The target was a YcfL family protein from Ferrimonas.

Target sequence: MRALILGLLLVIGGCSSQTAGIAVRSDTTEVRVDSYAVADDITLAEVKQRNVGGMLQGSALIISTTSTDRYWQYKFTFFDVEGFPIEVDSSNWVPLNLHGGEQRALQATANNAGAISFELVVRPATDE

Starting antibody Fv, numbered sequentially along each chain: VH: EVQLQQSGAELVRPGALVKLSCKASGFDEEDPLTHWVKQRPEQGLELIGWIFTDPDKPIYDPKFQDKASITADTSSNTAYLQLSSLTSEDTAVYYCARREKKARLYWGQGTTLTVSS VL: DIKMTQSPSSMSASLGESVTITCKASRDIYDALSWYQQKPWKSPKTLIYYADNLVDGVPSRFSGSGSGQDYSLTISSLESDDTATYYCLQNLFAIYTFGSGTKLELK

Computed backbone of the complex, before any changes:
């Protein structure tokens, strides 16, 4: 299902690509919605970060709000103090099979000591 | 043709326990979420919580976590709201509601609960 | 989490007038907002979903507008049948928050 984006196409200066999913940044903890269908079926909560061995570790709780099993993928992207993404090309989509009603902790650790924040994106599994 | 049929009115004493039911029929199985909503006389609507019909995994508004217990029976497509330690504050109409076409709620007829000594 | 601030809490208006009811969300809700009509002793009835989509069978004098955090229900050319309480509801992430309601009375 596609969103009505006719009025939004004129404001293509966003910080992230359209992913047809949902996203959250650690600094705002507000969940951004790029797909209403995804927002009907999952959400993100308990967005946290800490330093482990000098590296930033990010976490969030994904919550299924549907009763059916769904196949998702998620990706963490880390940012430096100036807001630039770090090691974007090495970030990978991680598959996630989420049972109906399941709550699961998602975690990632940055490989660069300059990371101070993260973004987590979740979208339906695709043939990418 | 979707239908939500709620159990009949209840008159109970303070301190009692009551279990209300909401039977669904005709809904698309993709949207099995049943919501419970409280409305006190002359007041607005308050979400109590919601549940999947399978598996039985309720989510509550924090102010109802110690008052309400939401369950479901997938085989009968029925959701239940149990209220404990009843007081006059629990006197209200209780609605169940379920998503139709994902974007809109279909509402049951409501169940009136009166807590009276 | 998401707070909905609905105003006004009540209003009186004459037949044929146009009225507007507003709801403000505490965050962007991406048009995940519905408007409900509740008449005395009846369950709520959906008027509008996804901010501006009119439910089939609802008179076209009802319209919804808004985006982001700010949403409005407009009833043009009021009729006696429009005496009711009106609620907004945000349904982002299927975790619903209701506005406090607007009681509309006709003269």
């Amino acid at each position: 299902m596609r969103a009505l984006i006719l009025g939004l196409l004129l404001v293509i200066g966003g910080c992230s690509s359209q992913t047809a999913g949902i996203a959250v940044r650690s600094d705002t903890t507000e969940v951004r919605v790029d797909s209403y269908a995804v927002a009907d079926d999952i959400t993100l909560a308990e967005v946290k970060q800490r330093n482990v061995g000098g590296m930033l570790q990010g976490s969030a709780l994904i919550i299924s709000t549907t009763s059916t099993d769904r196949y998702w993928q998620y990706k963490f992207t880390f940012f430096d103090v100036e807001g630039f993404p770090i090691e974007v090309d090495s970030s990978n989509w991680v598959p996630l099979n989420l049972h109906g009603g399941e709550q699961r902790a998602l975690q990632a650790t940055a490989n660069n000591a300059g990371a101070i924040s993260f973004e987590l994106v979740v979208r339906p599994a695709t043939d990418e | 043709e979707v239908q939500l049929q709620q159990s009949g009115a209840e008159l109970v004493r303070p301190g009692a326990l009551v279990k209300l039911s909401c039977k669904a029929s005709g809904f698309d199985e993709e949207d099995p979420l049943t919501h419970w909503v409280k409305q006190r006389p002359e007041q607005g609507l308050e979400l109590i919580g919601w549940i999947f019909t399978d598996p039985d995994k309720p989510i509550y508004d924090p102010k109802f976590q110690d008052k309400a217990s939401i369950t479901a029976d997938t085989s009968s497509n029925t959701a239940y709201l149990q209220l404990s330690s009843l007081t006059s504050e629990d006197t209200a109409v209780y609605y169940c509601a379920r998503r139709e076409k994902k974007a809109r709620l279909y509402w049951g007829q409501g169940t009136t609960l009166t807590v009276s000594s | 989490d998401i707070k909905m601030t609905q105003s006004p809490s009540s209003m009186s208006a004459s037949l044929g007038e146009s009225v507007t009811i507003t709801c403000k969300a505490s965050r962007d809700i991406y048009d995940a907002l519905s408007w409900y009509q509740q008449k005395p002793w009846k369950s709520p009835k959906t008027l509008i979903y996804y901010a501006d989509n009119l439910v089939d069978g609802v008179p076209s004098r009802f319209s919804g507008s808004g985006s982001g955090q700010d949403y409005s229900l407009t009833i043009s050319s009021l009729e006696s049948d429009d005496t009711a309480t009106y609620y907004c509801l945000q349904n982002l992430f299927a975790i619903y928050t209701f506005g406090s309601g607007t009681k509309l009375e006709l003269k």

All structures here were predicted, and every binding outcome was inferred from them rather than measured.

With heavy Pro32Lys + Phe52Gln, predicted binding came out far weaker than for the starting design. Heavy Pro32 had rested against target Ser67, and heavy Phe52 against the Thr65–Ser67 loop and Gly101. The mutant could not be placed reliably. Long, flexible side chains may have fitted these loops less well than the rings, though neither edit was isolated.

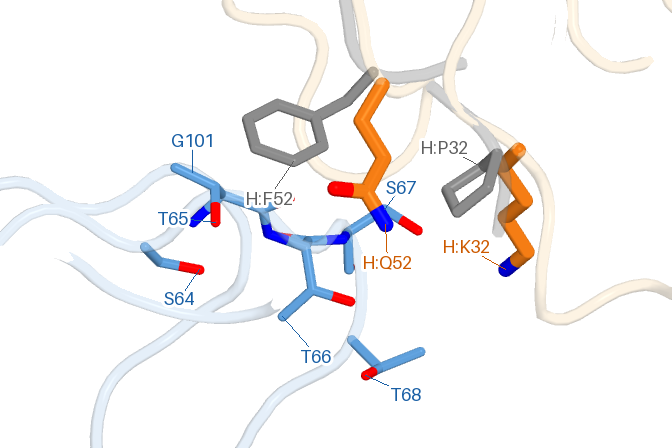
Heavy Pro32Lys + Phe52Gln by target Thr65–Ser67 and Gly101, with old side chains gray, new ones orange and target residues blue. Here and below, any dashes link polar atoms that lie close in one sampled model; a bond that most other predictions lack is treated as absent in the text.

For heavy Leu33Val + Phe52Tyr + light Leu92Arg, the computed verdict was strongly detrimental. Heavy Leu33 had packed against target Thr65, beside heavy Phe52, while light Leu92 had only grazed target Val33. No dependable pose emerged. Valine's shorter reach, tyrosine's extra hydroxyl or a charge near target Val33 could each have contributed.

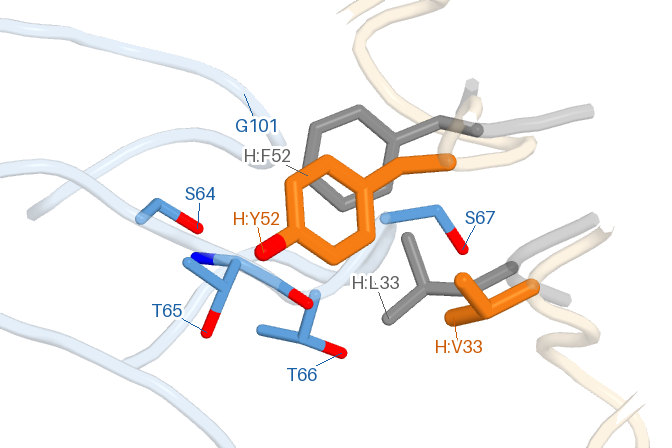
Heavy Leu33Val + Phe52Tyr near target Thr65, Thr66 and Gly101.

The mutant with heavy Phe52Tyr + Lys57Arg + light Leu92Val was a weaker predicted hit than the current lead, still the starting design. Heavy Phe52 and Lys57 had both leaned on target Gly101, and enlarging them may have crowded that loop. The pose was uncertain, however, and the shorter side chain at light 92 could also have mattered.

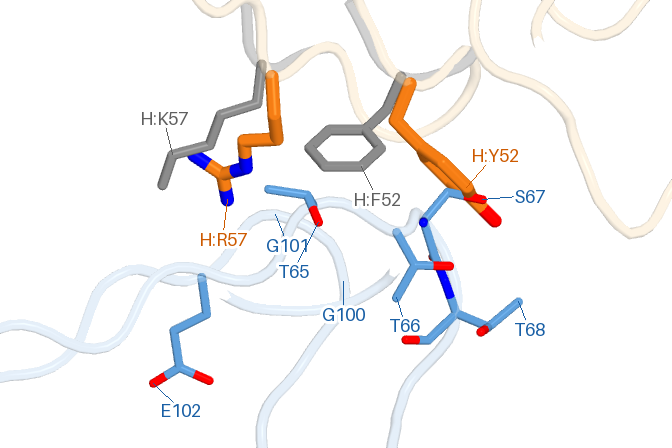
Heavy Phe52Tyr + Lys57Arg near target Thr65–Ser67 and Gly101.

Light Leu92Ala on its own hurt predicted binding and left the placement on the target uncertain. The leucine's faint contact with target Val33 did little to explain this. It may instead have supported the shape of CDR-L3 in this design.

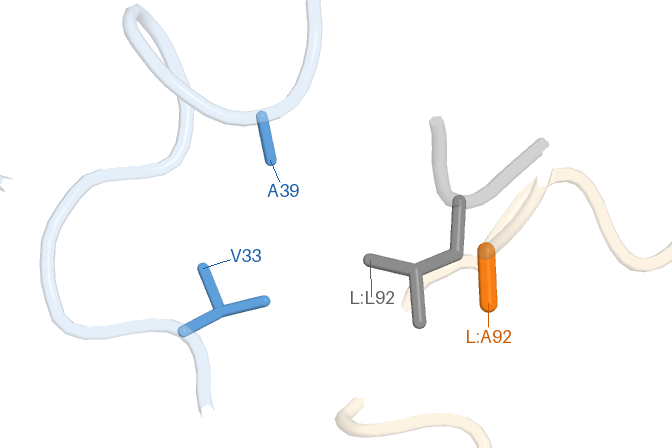
Light Leu92Ala near target Val33 and Ala39.

In the heavy Asp54His + Lys57Ser + light Asp28Tyr mutant, modelled binding was about as strong as in the current lead. Heavy 54 made no consistent contact with either side chain. Heavy Ser57 gave up the lysine's packing on target Gly101 and merely brushed Gln103. Light 28 went from grazing target Glu30 to packing against Val31, so a gain and a loss may have cancelled.

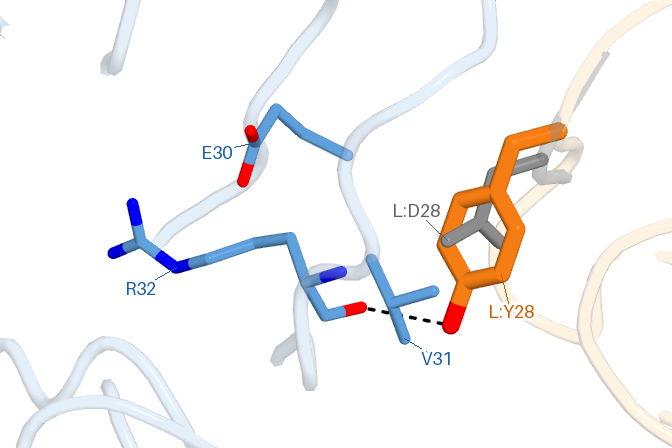
Light Asp28Tyr beside target Glu30, Val31 and Arg32.

Heavy Phe52Asn + light Phe93Leu roughly retained the current lead's predicted affinity. Heavy Asn52 kept the contact with target Gly101 and traded the ring's other packing for hydrogen bonds to the backbone of Ser64 and Thr66. Heavy Pro32 also met target Thr66. Light 93 had covered target Val31, Val33, Ala39 and Thr43, and as leucine it lay against Val31 and Leu44. Neither site seemed to require an aromatic ring.

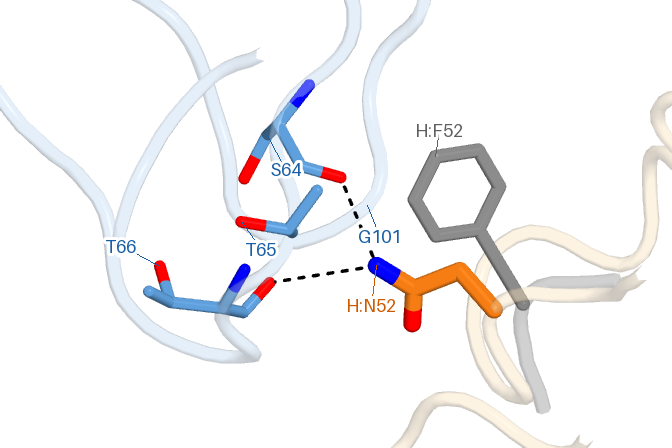
Heavy Phe52Asn beside target Ser64, Thr65, Thr66 and Gly101.

With light Tyr30Ser, predicted binding came out stronger, and this mutant became the current lead. The tyrosine had packed against target Arg32, Val33 and Tyr36. Serine kept the Val33 contact and the hydrogen bond from its own backbone to Tyr36. Light Asp28 gained a backbone pairing with target Thr29, while light Phe93 left Val31. The smaller residue probably let CDR-L1 settle better along the target strand.

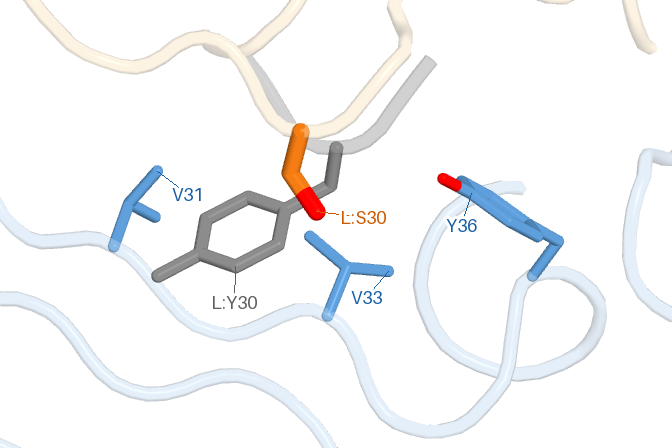
Light Tyr30Ser beside target Val31, Val33 and Tyr36.

The computed verdict on light Asp31Asn + Phe93Val + Ala94Met was heavily unfavorable. In the current lead, light Asp31 only skimmed target Tyr36, and light Phe93 packed against Val24 and Leu44. The backbone of light Ala94 hydrogen-bonded to target Thr43 and paired with the Leu44 backbone. The mutant had no reliable pose. Valine may have underfilled the hydrophobic patch, or methionine may have obstructed the close backbone approach.

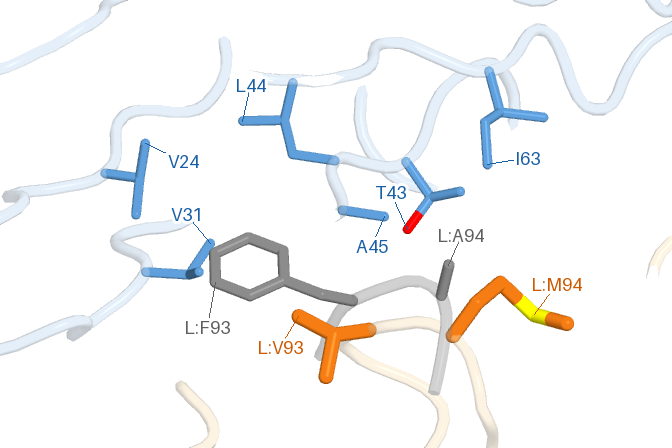
Light Phe93Val + Ala94Met near target Val24, Thr43, Leu44 and Ala45.

Heavy Glu30Asp + Phe52His gave a stronger predicted hit and was carried forward. Heavy Glu30 had only grazed target Thr66–Thr68, whereas aspartate hydrogen-bonded to Ser67 and formed a salt bridge with Arg70, despite lying near the like charge of Asp41. Heavy His52 kept the ring packing on target Thr65, Thr66 and Gly101 and added hydrogen bonds to the backbone of Thr66 and Gly101. A polar ring plausibly suited this exposed backbone, though the edits shared the credit. Elsewhere, heavy Glu29 gained a hydrogen bond to target Ser67 and light Ser30 to Val33, while heavy Arg99 lost its bond to the Thr65 backbone.

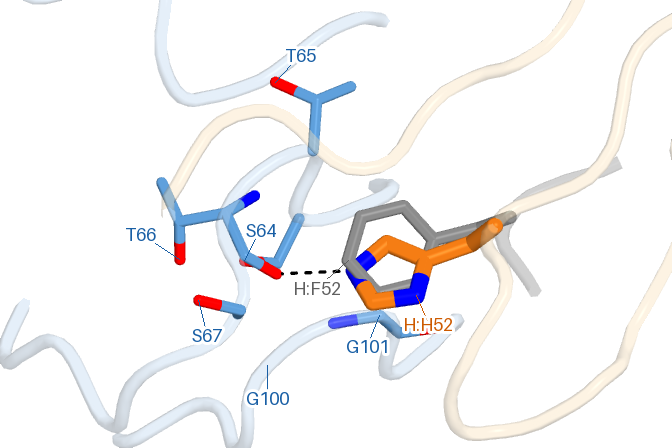
Heavy Phe52His beside target Thr65, Thr66 and Gly101.

Light Asp31Asn neither helped nor hurt predicted binding and was not kept. Both side chains just brushed target Tyr36, so the charge appeared unimportant. This suggested that the earlier loss with this edit had come from its partners at light 93 and 94.

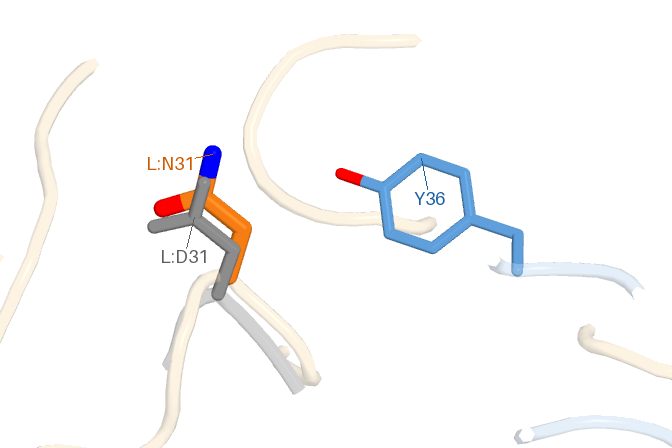
Light Asp31Asn beside target Tyr36.

In the heavy Pro55Ser + Arg99Asn mutant, modelled binding was stronger, making it the current lead. Heavy Pro55 had packed against target Gly101, while serine only grazed Gly101 and Gln103. Heavy Arg99 had hydrogen-bonded to target Thr65 and the Asp40 backbone, while asparagine made no lasting contact. These losses did not explain the gain, although removing the proline may have relaxed CDR-H2.

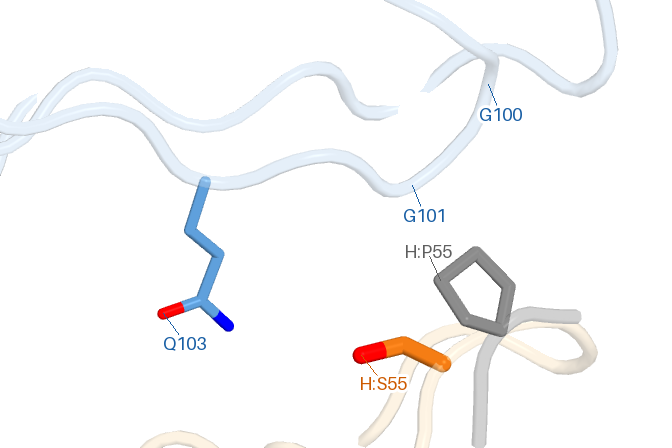
Heavy Pro55Ser near target Gly100, Gly101 and Gln103.

Heavy Asn99Arg + light Leu92Ala + Phe93Leu improved predicted affinity and became the current lead. The restored heavy Arg99 reached the backbone of target Asp40 and Thr65. Light Ala92 kept the leucine's packing on target Val31, and light 93 shifted from Val24 and Leu44 to Val31 and Leu44. Light Arg27 gained a hydrogen bond to target Thr29, light Asp28 moved its packing from Val31 to Glu30, and heavy Pro32 met Thr66. No edit could be credited separately. Light Leu92Ala had been unfavorable alone in the starting design, so its effect probably depended on its surroundings.

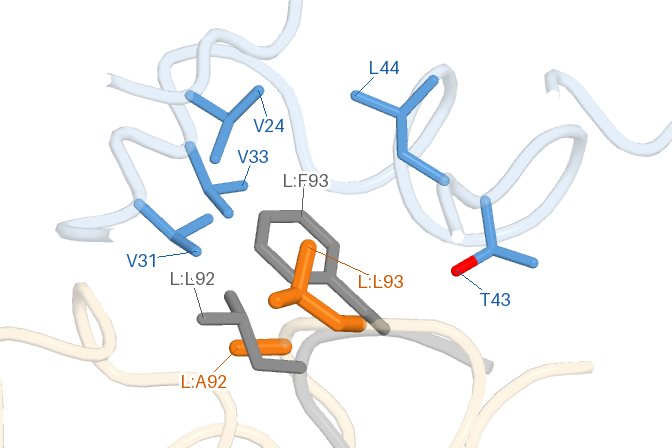
Light Leu92Ala + Phe93Leu near target Val24, Val31 and Leu44.

With heavy Ser55Ala + light Leu93Val, predicted binding came out weaker than for the current lead. Heavy 55 still grazed target Gly101 but lost its faint contact with Gln103. Light Leu93 had packed against target Val31 and Leu44, whereas valine hardly reached them or Thr43. The shorter side chain was the likelier cause, though it was not tested alone.

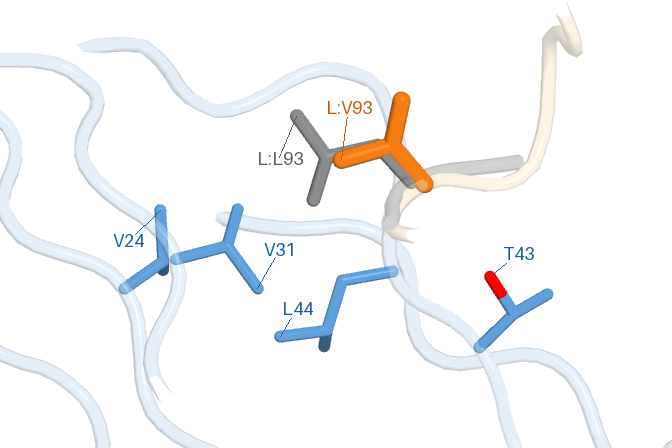
Light Leu93Val near target Val31, Thr43 and Leu44.

Light Tyr50Val + Leu93Asp was computed to be strongly detrimental, with no trustworthy pose. Light Tyr50 had packed against target Tyr36 and Asp40 and hydrogen-bonded to Asp40, which a valine side chain could not do. Aspartate at light 93 would have put a charge against hydrophobic target Val31 and Leu44. Either change could have been costly.

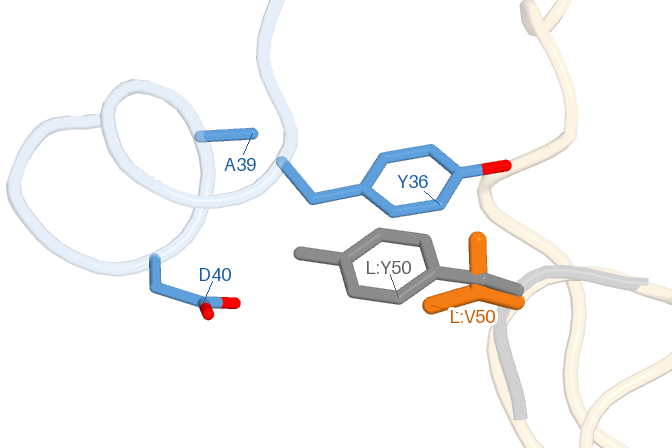
Light Tyr50Val near target Tyr36, Ala39 and Asp40.

The mutant with heavy Arg99Leu + light Leu93Tyr was a far weaker predicted hit than the current lead and could not be positioned reliably. Leucine could not reproduce heavy Arg99's hydrogen bonds to the target Asp40 and Thr65 backbone, but an earlier improvement had also lacked them. Tyrosine at light 93 may therefore have mattered, bringing bulk and a hydroxyl to target Val31 and Leu44.

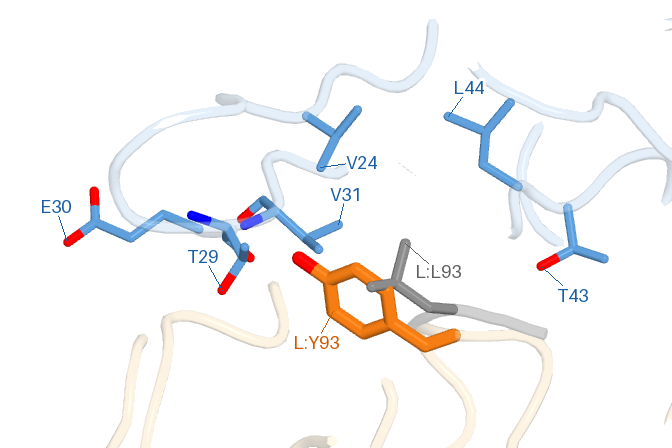
Light Leu93Tyr near target Val24, Val31 and Leu44.

The best design carried heavy Glu30Asp + Phe52His + Pro55Ser and light Tyr30Ser + Leu92Ala + Phe93Leu, with heavy Arg99 restored. It was predicted to bind far better than the start, with a confidently modelled interface.

Final sequence: VH: EVQLQQSGAELVRPGALVKLSCKASGFDEDDPLTHWVKQRPEQGLELIGWIHTDSDKPIYDPKFQDKASITADTSSNTAYLQLSSLTSEDTAVYYCARREKKARLYWGQGTTLTVSS VL: DIKMTQSPSSMSASLGESVTITCKASRDISDALSWYQQKPWKSPKTLIYYADNLVDGVPSRFSGSGSGQDYSLTISSLESDDTATYYCLQNALAIYTFGSGTKLELK

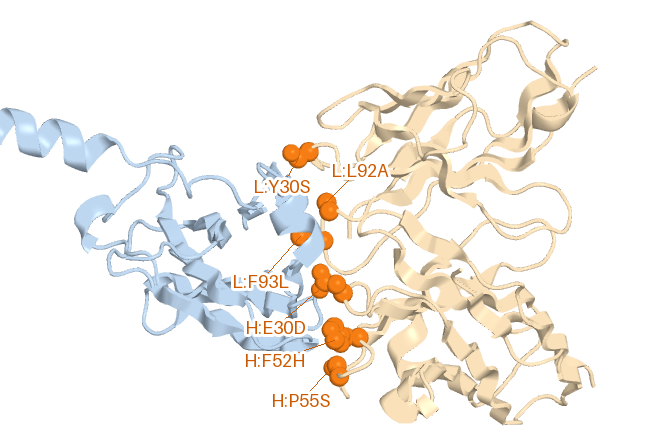
The whole final complex, with the target pale blue, the binder pale orange and side chains that differ from the start as orange spheres.

Overall, the predictions favored a light chain lying close along the target's strands. That meant a small serine at light 30 by target Val33, leucine at light 93 on Val31 and Leu44, and backbone pairing from light Asp28 and Ala94 to those same Val31 and Leu44. Light Tyr50 supplied a ring and a hydroxyl at target Tyr36 and Asp40.

On the heavy chain, they favored a compact polar ring at 52 that could both pack and hydrogen-bond at target Thr66 and Gly101. Heavy Pro32, Leu33, Trp50 and Ile59 provided nonpolar packing over target Ile63, Thr65 and Thr66. Heavy Arg99 and Lys102 offered basic side chains at target Asp40 and Asp41, although the arginine was not essential. Heavy Asp30 and Ser55 arrived in favorable mutants but were not among the final design's main contacts.

The predictions disfavored mutants with valine, aspartate or tyrosine at light 93, valine at light 50, methionine at light 94, or glutamine or tyrosine at heavy 52. Each was tried only alongside other edits, so these remained cautions rather than rules.